Q: The target is a bacterial acyl-CoA thioesterase: MKDLKQFPVIFTIPVQWGEMDSFGHVNNVAYFRWCETARVEYLERIGLSASNGPKGLGPIVARIECNYRKPITYPDTVHVGAKVTRIGNSSFEMEHAIYTDALGLVADASSTLVVVDYGAGRSMPVPEAVRSAIRDLEKRDL

The starting binder is a nanobody: DVQLQESGGGLVQAGGSLRLSCAASGSISGFSAVGWWRQAPGKEREFVARILGLISIRLADSVKGRFTISIDSAENTLALQMNRLKPEDTAVYYCFATELGGYWGQGTQVTVSS

Modelled complex:
Amino acid sequence: MKDLKQFPVIFTIPVQWGEMDSFGHVNNVAYFRWCETARVEYLERIGLSASNGPKGLGPIVARIECNYRKPITYPDTVHVGAKVTRIGNSSFEMEHAIYTDALGLVADASSTLVVVDYGAGRSMPVPEAVRSAIRDLEKRDL
Amino acid sequence: DVQLQESGGGLVQAGGSLRLSCAASGSISGFSAVGWWRQAPGKEREFVARILGLISIRLADSVKGRFTISIDSAENTLALQMNRLKPEDTAVYYCFATELGGYWGQGTQVTVSS
Repeated sequence: MKDLKQFPVIFTIPVQWGEMDSFGHVNNVAYFRWCETARVEYLERIGLSASNGPKGLGPIVARIECNYRKPITYPDTVHVGAKVTRIGNSSFEMEHAIYTDALGLVADASSTLVVVDYGAGRSMPVPEAVRSAIRDLEKRDL
Repeated sequence: DVQLQESGGGLVQAGGSLRLSCAASGSISGFSAVGWWRQAPGKEREFVARILGLISIRLADSVKGRFTISIDSAENTLALQMNRLKPEDTAVYYCFATELGGYWGQGTQVTVSS
């Protein structure tokens, strides 16, 4: 089981009845939304989210992998961790773990995010301010 | 493509109230974060409030206790209830929504007279 303490960002939300599908389990789309929400919180803390204000640059998800380990049912409480594991030239790698109070680890995921200049339509180097914010948040040499 | 449209701005006397709304062409509750920024004349845009994951609310210190942010799922709108307005709250207010990228409205003017 992944230790939630390894994640500098943890988003916690109760499962909603409306997230249940007709087969009696939380629809897999909800898992993606939870990961995206935790990722947005992470991006806010490093100054790279739309919620940090209007700007001409931001991330694009280039790759997502997700391993679904256990189905979830209402009621339950979800905890989603987000962290950065590596910073490249114009990209960084993220990991997520989805944990519930009832079931423990129910899914894990990884993704590659690329920094893009939206006006030029091209990737760009990860800004130094963003690199520094990631290192500070992770408390690691990245 | 997602479009956001603000409404509810106007002229109000200090101490008064206004309610701003933001309508979205897609489901407002489907975005990871939705919220409000504002820009006063001659100043940089500043954060006002946002809801993350439908439950986590953050408000700027300058508006805490006076402003309330909420989502009306039935009407598919994001709302900002602004009470005890001050002249310092005079600004263009912008709605935003985010997933991977960001979407912004065109803004609605709020003017608070003394």

How does it sit on the target?

A: All structures and binding effects here are computed, not measured. Residues are numbered sequentially along each chain, without an antibody scheme.

The nanobody lies across a target helix. In CDR1, Ser32 hydrogen-bonds to target Glu36. In CDR2, Arg50 forms a salt bridge with target Glu44, while Leu52 lies between the helix and a strand. In CDR3, Glu99 sits near the like-charged target Glu36. Binder Trp37, Phe96 and Trp104 meet the target loop from Ser51 to Pro54.

Q: The first round changes binder Ser32 to Thr, Phe96 to Ile and Gly102 to Tyr. Ser32 touches target Glu36 and Val40, Phe96 touches Ser51, and Gly102 grazes Ala50. Weaker or stronger?

A: Neither, by prediction, so the starting design remains the current lead. Thr32 keeps the hydrogen bond and Tyr102 meets target Ala50 and Tyr118, but Ile96 has no steady contact. Gains and losses may cancel.

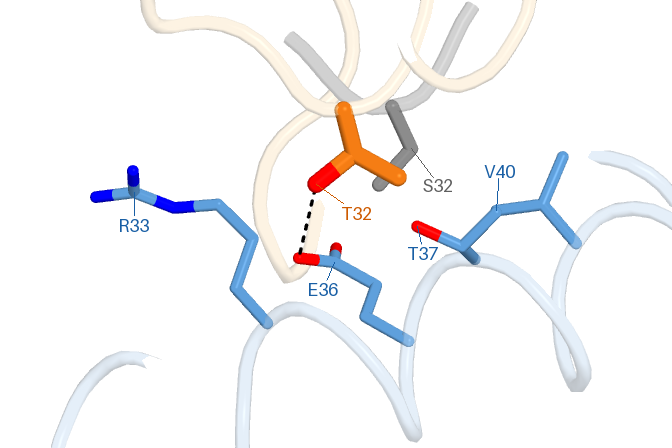
Ser32 to Thr, with the old side chain gray, the new one orange, and target Arg33, Glu36, Thr37 and Val40 blue. Throughout, dashed lines are the polar contacts of just the one model drawn; only those that persist from model to model count as bonds in the text.

Q: Is Ser32 to Thr with Ala33 to Leu and Thr98 to Ile likely to hurt? Ala33 and Thr98 only graze target Val40, and Thr98 also Ser49 and Ala50.

A: No, it is predicted to help, and this becomes the current lead. Thr32 holds target Glu36 and touches Thr37, Ile98 rests on Val40, and Leu33 makes only glancing contact. Better nonpolar cover of Val40 may explain it, though no change is isolated.

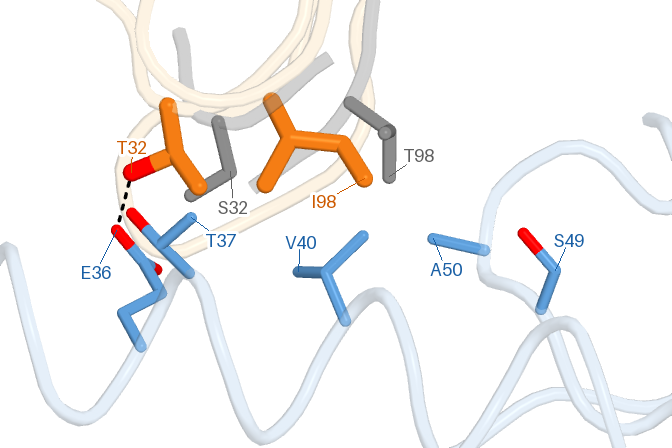
Ser32 to Thr and Thr98 to Ile, near target Glu36, Thr37 and Val40.

Q: Do Leu33 to Trp and Leu52 to Asp disrupt association? Leu33 skims target Val40 and Glu44, while Leu52 nestles against Phe11, Thr37, Val40 and Glu41.

A: Yes, predicted association is badly disrupted, with no reliable pose. Aspartate would put a negative charge on a largely nonpolar patch beside target Glu41, and tryptophan may be too bulky.

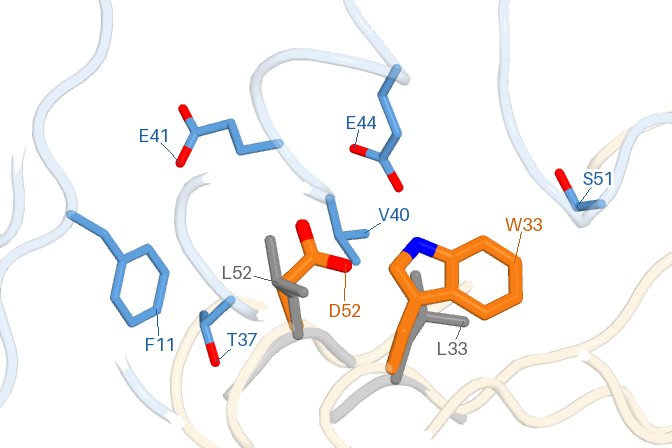
Leu52 to Asp and Leu33 to Trp, overlaid on the earlier pose near target Phe11, Val40 and Glu41.

Q: Weaker or stronger with Leu52 to Met and Phe96 to Leu? Leu52 fills that same patch, and Phe96 lies against target Ala50 and Ser51.

A: Far weaker in the prediction, with no dependable placement. Both changes keep hydrophobic character, so shape may matter at one or both sites.

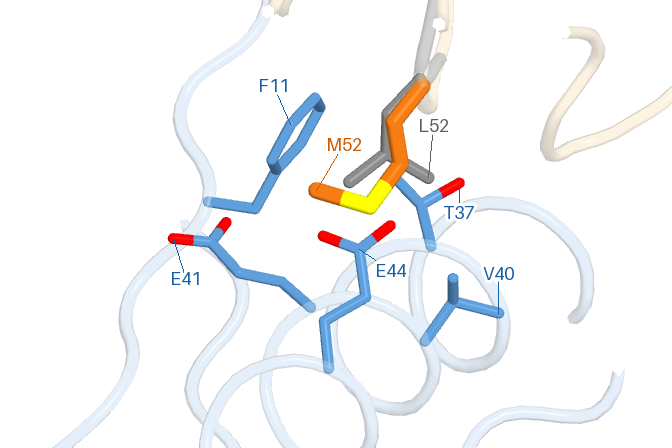
Leu52 to Met, overlaid on the earlier pose near target Phe11, Thr37 and Val40.

Q: Thr32 bonds to target Glu36 and touches Thr37, and Ile98 covers Val40. Are Thr32 to Ala and Ile98 to Leu likely to hurt?

A: Yes, predicted binding falls sharply. Ala32 still touches target Glu36 and Leu98 still touches Val40, but the hydrogen bond is gone. The missing hydroxyl is a plausible cause, though Leu98 may contribute.

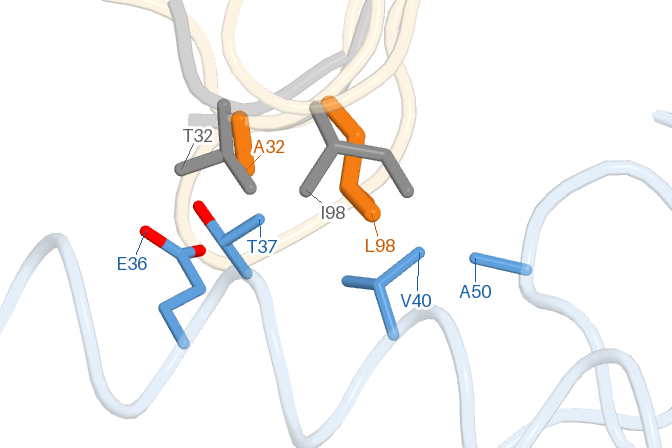
Thr32 to Ala and Ile98 to Leu, near target Glu36, Thr37 and Val40.

Q: Do Phe96 to Glu, Ile98 to Leu and Leu100 to Val disrupt association? Phe96 meets target Ala50 and Ser51, Ile98 meets Val40, and Leu100's backbone bonds to Glu36.

A: Yes, severely, according to the prediction, which gives no trustworthy pose. Replacing a ring with a charge while reshaping two nearby residues may spoil CDR3's fit.

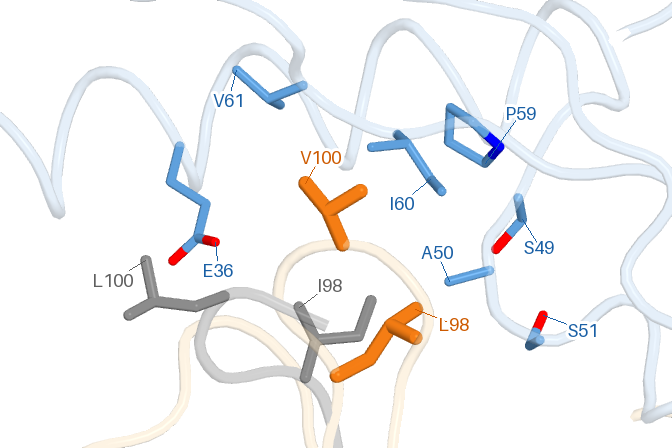
Leu100 to Val and Ile98 to Leu, overlaid on the earlier pose near target Glu36, Ala50 and Val61.

Q: Weaker or stronger with Leu52 to Gly, Ser56 to Leu and Phe96 to Val? Leu52 and Ser56 share target Phe11, and Phe96 meets the target loop.

A: Much weaker, as modelled, and the pose is uncertain. Glycine removes the side chain spanning the target's helix and strand, which is probably costly, but the three effects cannot be separated.

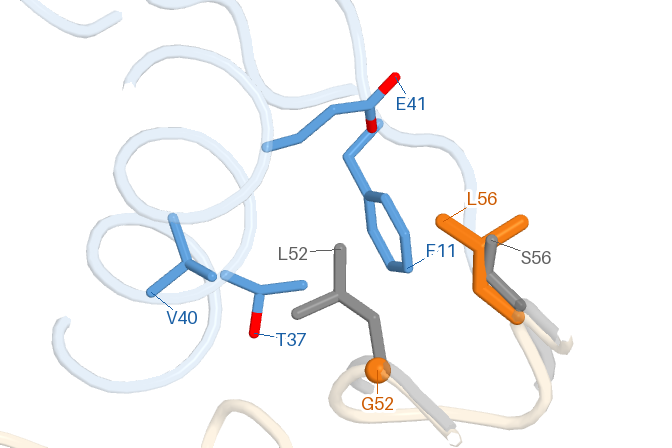
Leu52 to Gly and Ser56 to Leu, overlaid on the earlier pose near target Phe11, Val40 and Glu41.

Q: Are Glu99 to Asp and Leu100 to Phe likely to hurt? Glu99 has no steady partner, and Leu100 has just its backbone bond to target Glu36.

A: No, they are expected to help, and both join the current lead. Asp99 forms a salt bridge with target Arg33. Phe100 keeps the backbone bond and spreads over target Val29, Phe32, Arg33 and Glu36, while binder Ile98 also reaches Glu36. The shorter acid and broad ring appear to suit this stretch of helix.

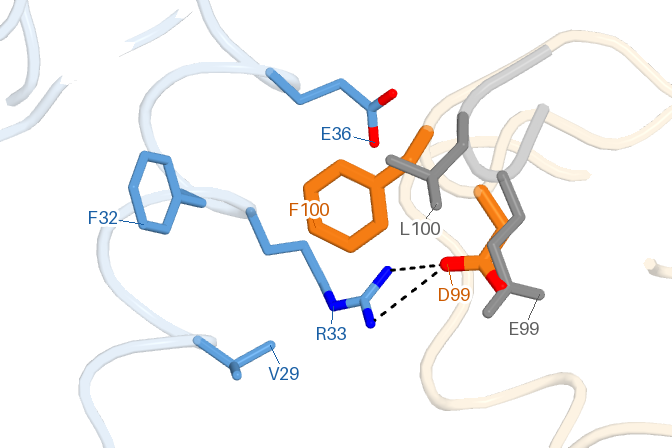
Leu100 to Phe and Glu99 to Asp, near target Val29, Phe32, Arg33 and Glu36.

Q: Do binder Gly53 to Asn and Phe96 to Trp disrupt association? The glycine brushes target Phe11, Ile13 and Thr37, and Phe96 meets Ala50 and Ser51.

A: Yes, modelled association suffers greatly. Trp96 keeps those contacts, and Asn53 touches target Arg33 and hydrogen-bonds to Glu36 and Thr37. But the binder shifts, its Thr32 losing target Glu36 and its Gly30 losing a backbone bond to Arg33. The new bonds seem to displace a better arrangement.

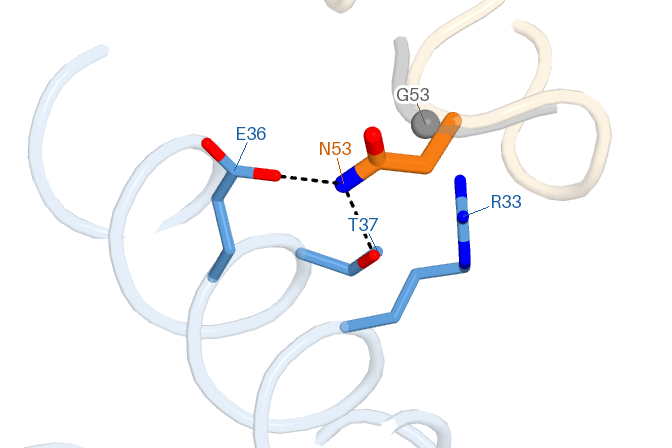
Gly53 to Asn, with the old binder overlaid on the new pose, near target Arg33, Glu36 and Thr37.

Q: Weaker or stronger with Val34 to Ile in CDR1 and Leu54 to Gly in CDR2? Neither old residue steadily touches the target.

A: Stronger, by prediction, and both enter the current lead. The new residues make no steady contact either, so contacts don't explain the gain. An effect on loop shape is possible.

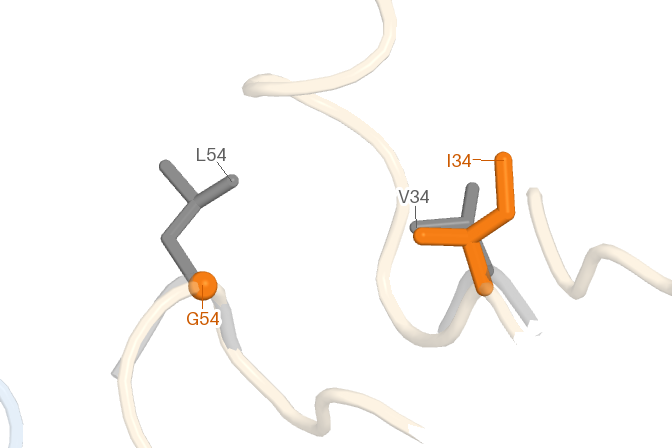
Val34 to Ile and Leu54 to Gly, with no target residue close enough to draw.

Q: Are Thr32 to Ile and Phe100 to Leu likely to hurt? Both old residues bond to target Glu36, and Phe100 also covers target Val29, Phe32 and Arg33.

A: Yes, the predicted loss is large. Ile32 touches target Arg33, Glu36, Thr37 and Val40 but lacks the hydrogen bond, while binder Leu100 and Ile98 lose their hold. Wider packing at position 32 apparently cannot repay those losses.

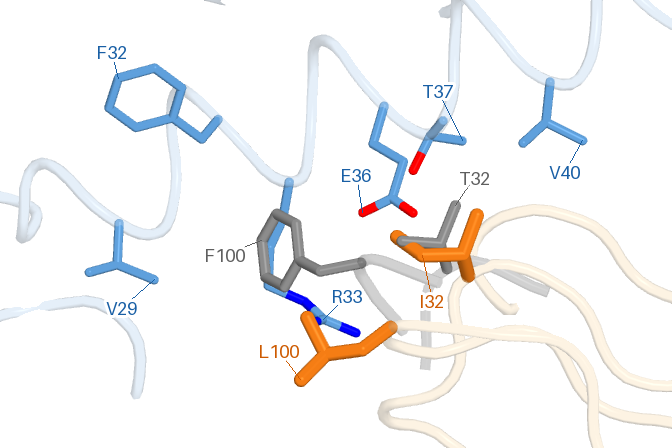
Thr32 to Ile and Phe100 to Leu, near target Val29, Phe32, Arg33 and Glu36.

Q: Do Gly30 to Glu, Phe96 to Tyr and Ile98 to Asn disrupt association? Gly30's backbone bonds to target Arg33, Phe96 meets Ala50 and Ser51, and Ile98 covers Glu36 and Val40.

A: Yes, computed association is far poorer, and the pose moves. Glu30 keeps the backbone bond, Tyr96 keeps only target Ala50, Asn98 has no steady contact, and Phe100 loses much of its grip. Polar asparagine may be a poor partner for target Val40.

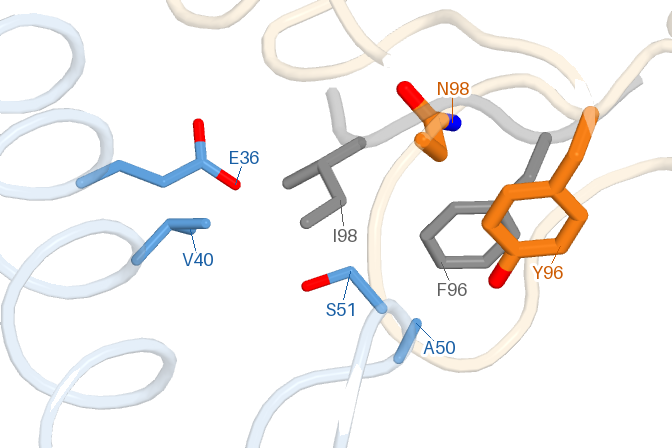
Ile98 to Asn and Phe96 to Tyr, near target Glu36, Val40, Ala50 and Ser51.

Q: Weaker or stronger with Ser56 to Trp, Ile98 to His and Asp99 to Trp? Ser56 touches target Phe11, Ile98 covers Glu36 and Val40, and Asp99 pairs with Arg33.

A: Predicted to be far weaker, with no credible pose. Three rings may crowd the interface, and tryptophan cannot replace the salt bridge.

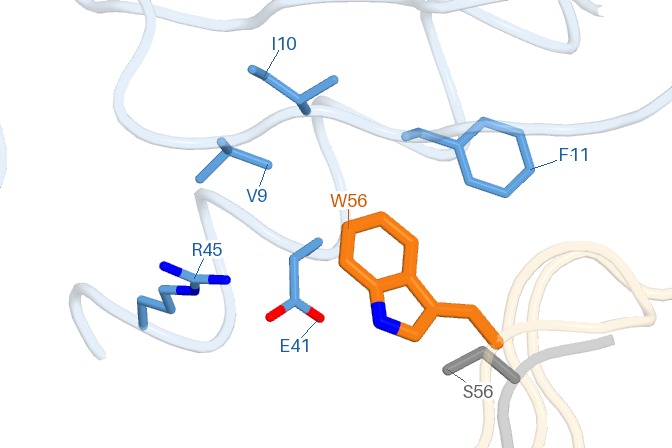
Ser56 to Trp, near target Phe11, Glu41 and Arg45.

Q: Are Arg50 to Met, Ser56 to Leu and Asp99 to Glu likely to hurt? Their present target partners are Glu44, Phe11 and Arg33, respectively.

A: Yes, heavily, in a prediction that leaves the placement unresolved. Methionine cannot form a salt bridge with target Glu44, and Glu99 made none with Arg33 earlier, so both charge pairs may be lost.

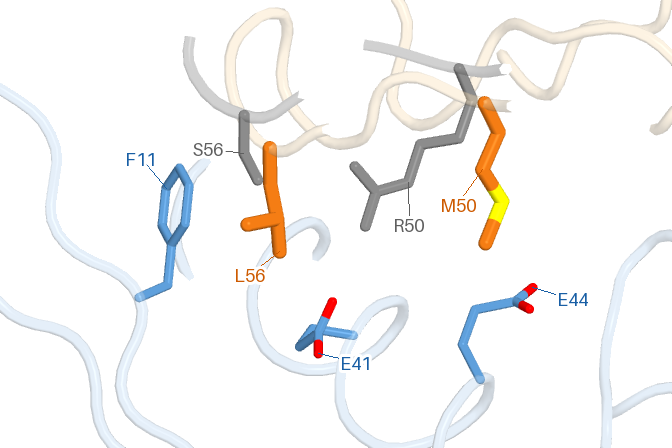
Arg50 to Met and Ser56 to Leu, near target Phe11, Glu41 and Glu44.

Q: Do binder Ile28 to Val and Gly102 to Asn disrupt association? Neither old residue has a steady target contact.

A: No, predicted association is about the same, and the current lead stays. Val28 has no steady partner and Asn102 only brushes target Tyr118. At the target loop, binder Trp37 gains contacts while Trp104 loses some, perhaps an even trade.

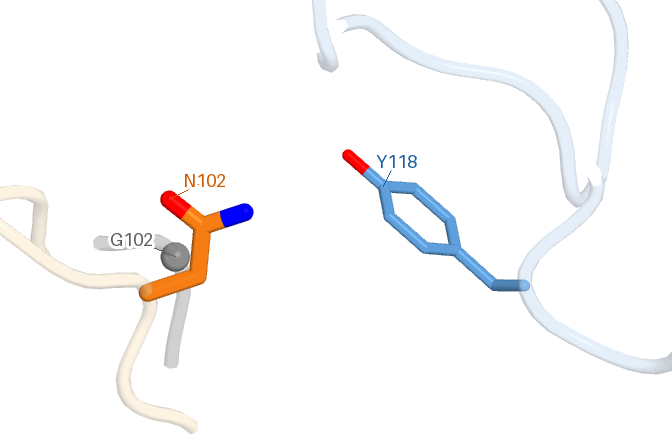
Gly102 to Asn, near target Tyr118.

Q: Weaker or stronger with binder Gly53 to Leu and Ser56 to Phe? The glycine skims target Phe11 and Thr37, and Ser56 rests on Phe11.

A: Much weaker, as computed, without a reliable pose. CDR2 may have little room here, which fits the other rounds that enlarge either residue, though each includes further changes.

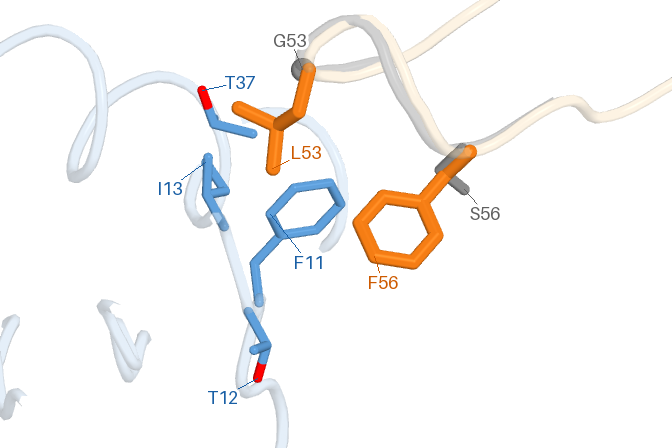
Gly53 to Leu and Ser56 to Phe, overlaid on the earlier pose near target Phe11, Ile13 and Thr37.

Q: Are Asp99 to Leu and Phe100 to Leu likely to hurt? Asp99 pairs with target Arg33, and Phe100 covers the helix around it.

A: Yes, expected binding drops steeply. Leu99 only grazes target Arg33 and Glu36, and Leu100 keeps just the backbone bond. Losing the salt bridge and ring packing together is the likely reason.

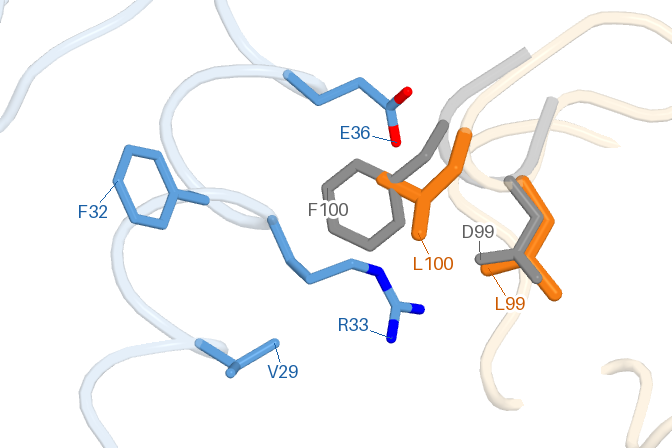
Phe100 to Leu and Asp99 to Leu, near target Val29, Phe32, Arg33 and Glu36.

Q: Do Ile55 to Thr and Gly101 to Gln disrupt association? Ile55 lies on target Phe11 and Ile13, and Gly101 brushes Glu36.

A: No, modelled association is essentially unaffected, and the current lead is kept. Thr55 only skims target Phe11, and Gln101 only skims Glu36. Ile55's packing seems to contribute little.

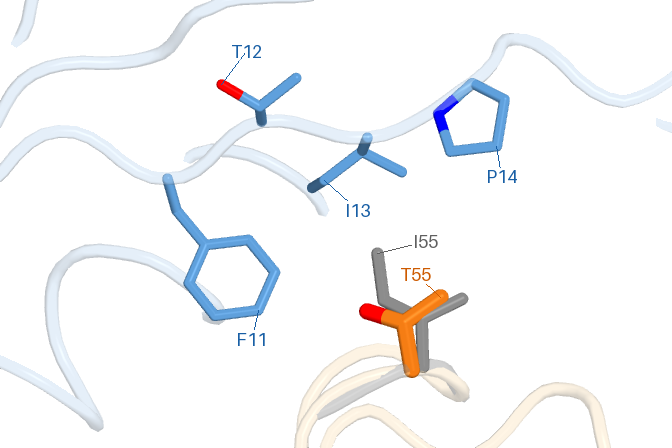
Ile55 to Thr, near target Phe11, Thr12, Ile13 and Pro14.

Q: Which design comes out best overall?

A: The one carrying Ser32 to Thr, Ala33 to Leu, Val34 to Ile, Leu54 to Gly, Thr98 to Ile, Glu99 to Asp and Leu100 to Phe. It is predicted to bind far better than the start, with a confidently modelled interface.

Its sequence is: DVQLQESGGGLVQAGGSLRLSCAASGSISGFTLIGWWRQAPGKEREFVARILGGISIRLADSVKGRFTISIDSAENTLALQMNRLKPEDTAVYYCFAIDFGGYWGQGTQVTVSS

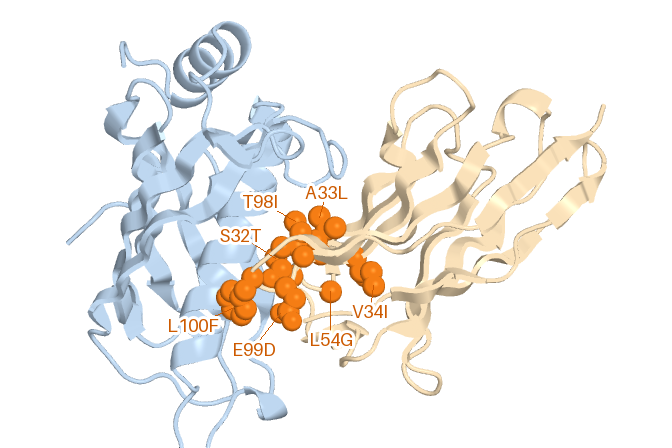
The whole final complex, with the target pale blue, the binder pale orange, and side chains that differ from the start as orange spheres.

Q: What does this target want from a binder?

A: The predictions favor three polar anchors along the target helix: a hydroxyl at binder position 32 for Glu36, a short acid at 99 for Arg33, and arginine at 50 for Glu44. Around these they favor fitted nonpolar side chains: leucine at 52 between target Phe11 and Val40, isoleucine at 98 over Val40, and phenylalanine at 100 against target Val29 and Phe32. Binder Trp37, Phe96 and Trp104 hold the target loop around Ser51.

They disfavor designs that remove those anchors, replace Leu52, Ile98 or Phe100, or add bulk at binder positions 53 and 56, while positions 28, 55, 101 and 102 look more tolerant. Because every round combines changes, each preference for a single position remains an inference.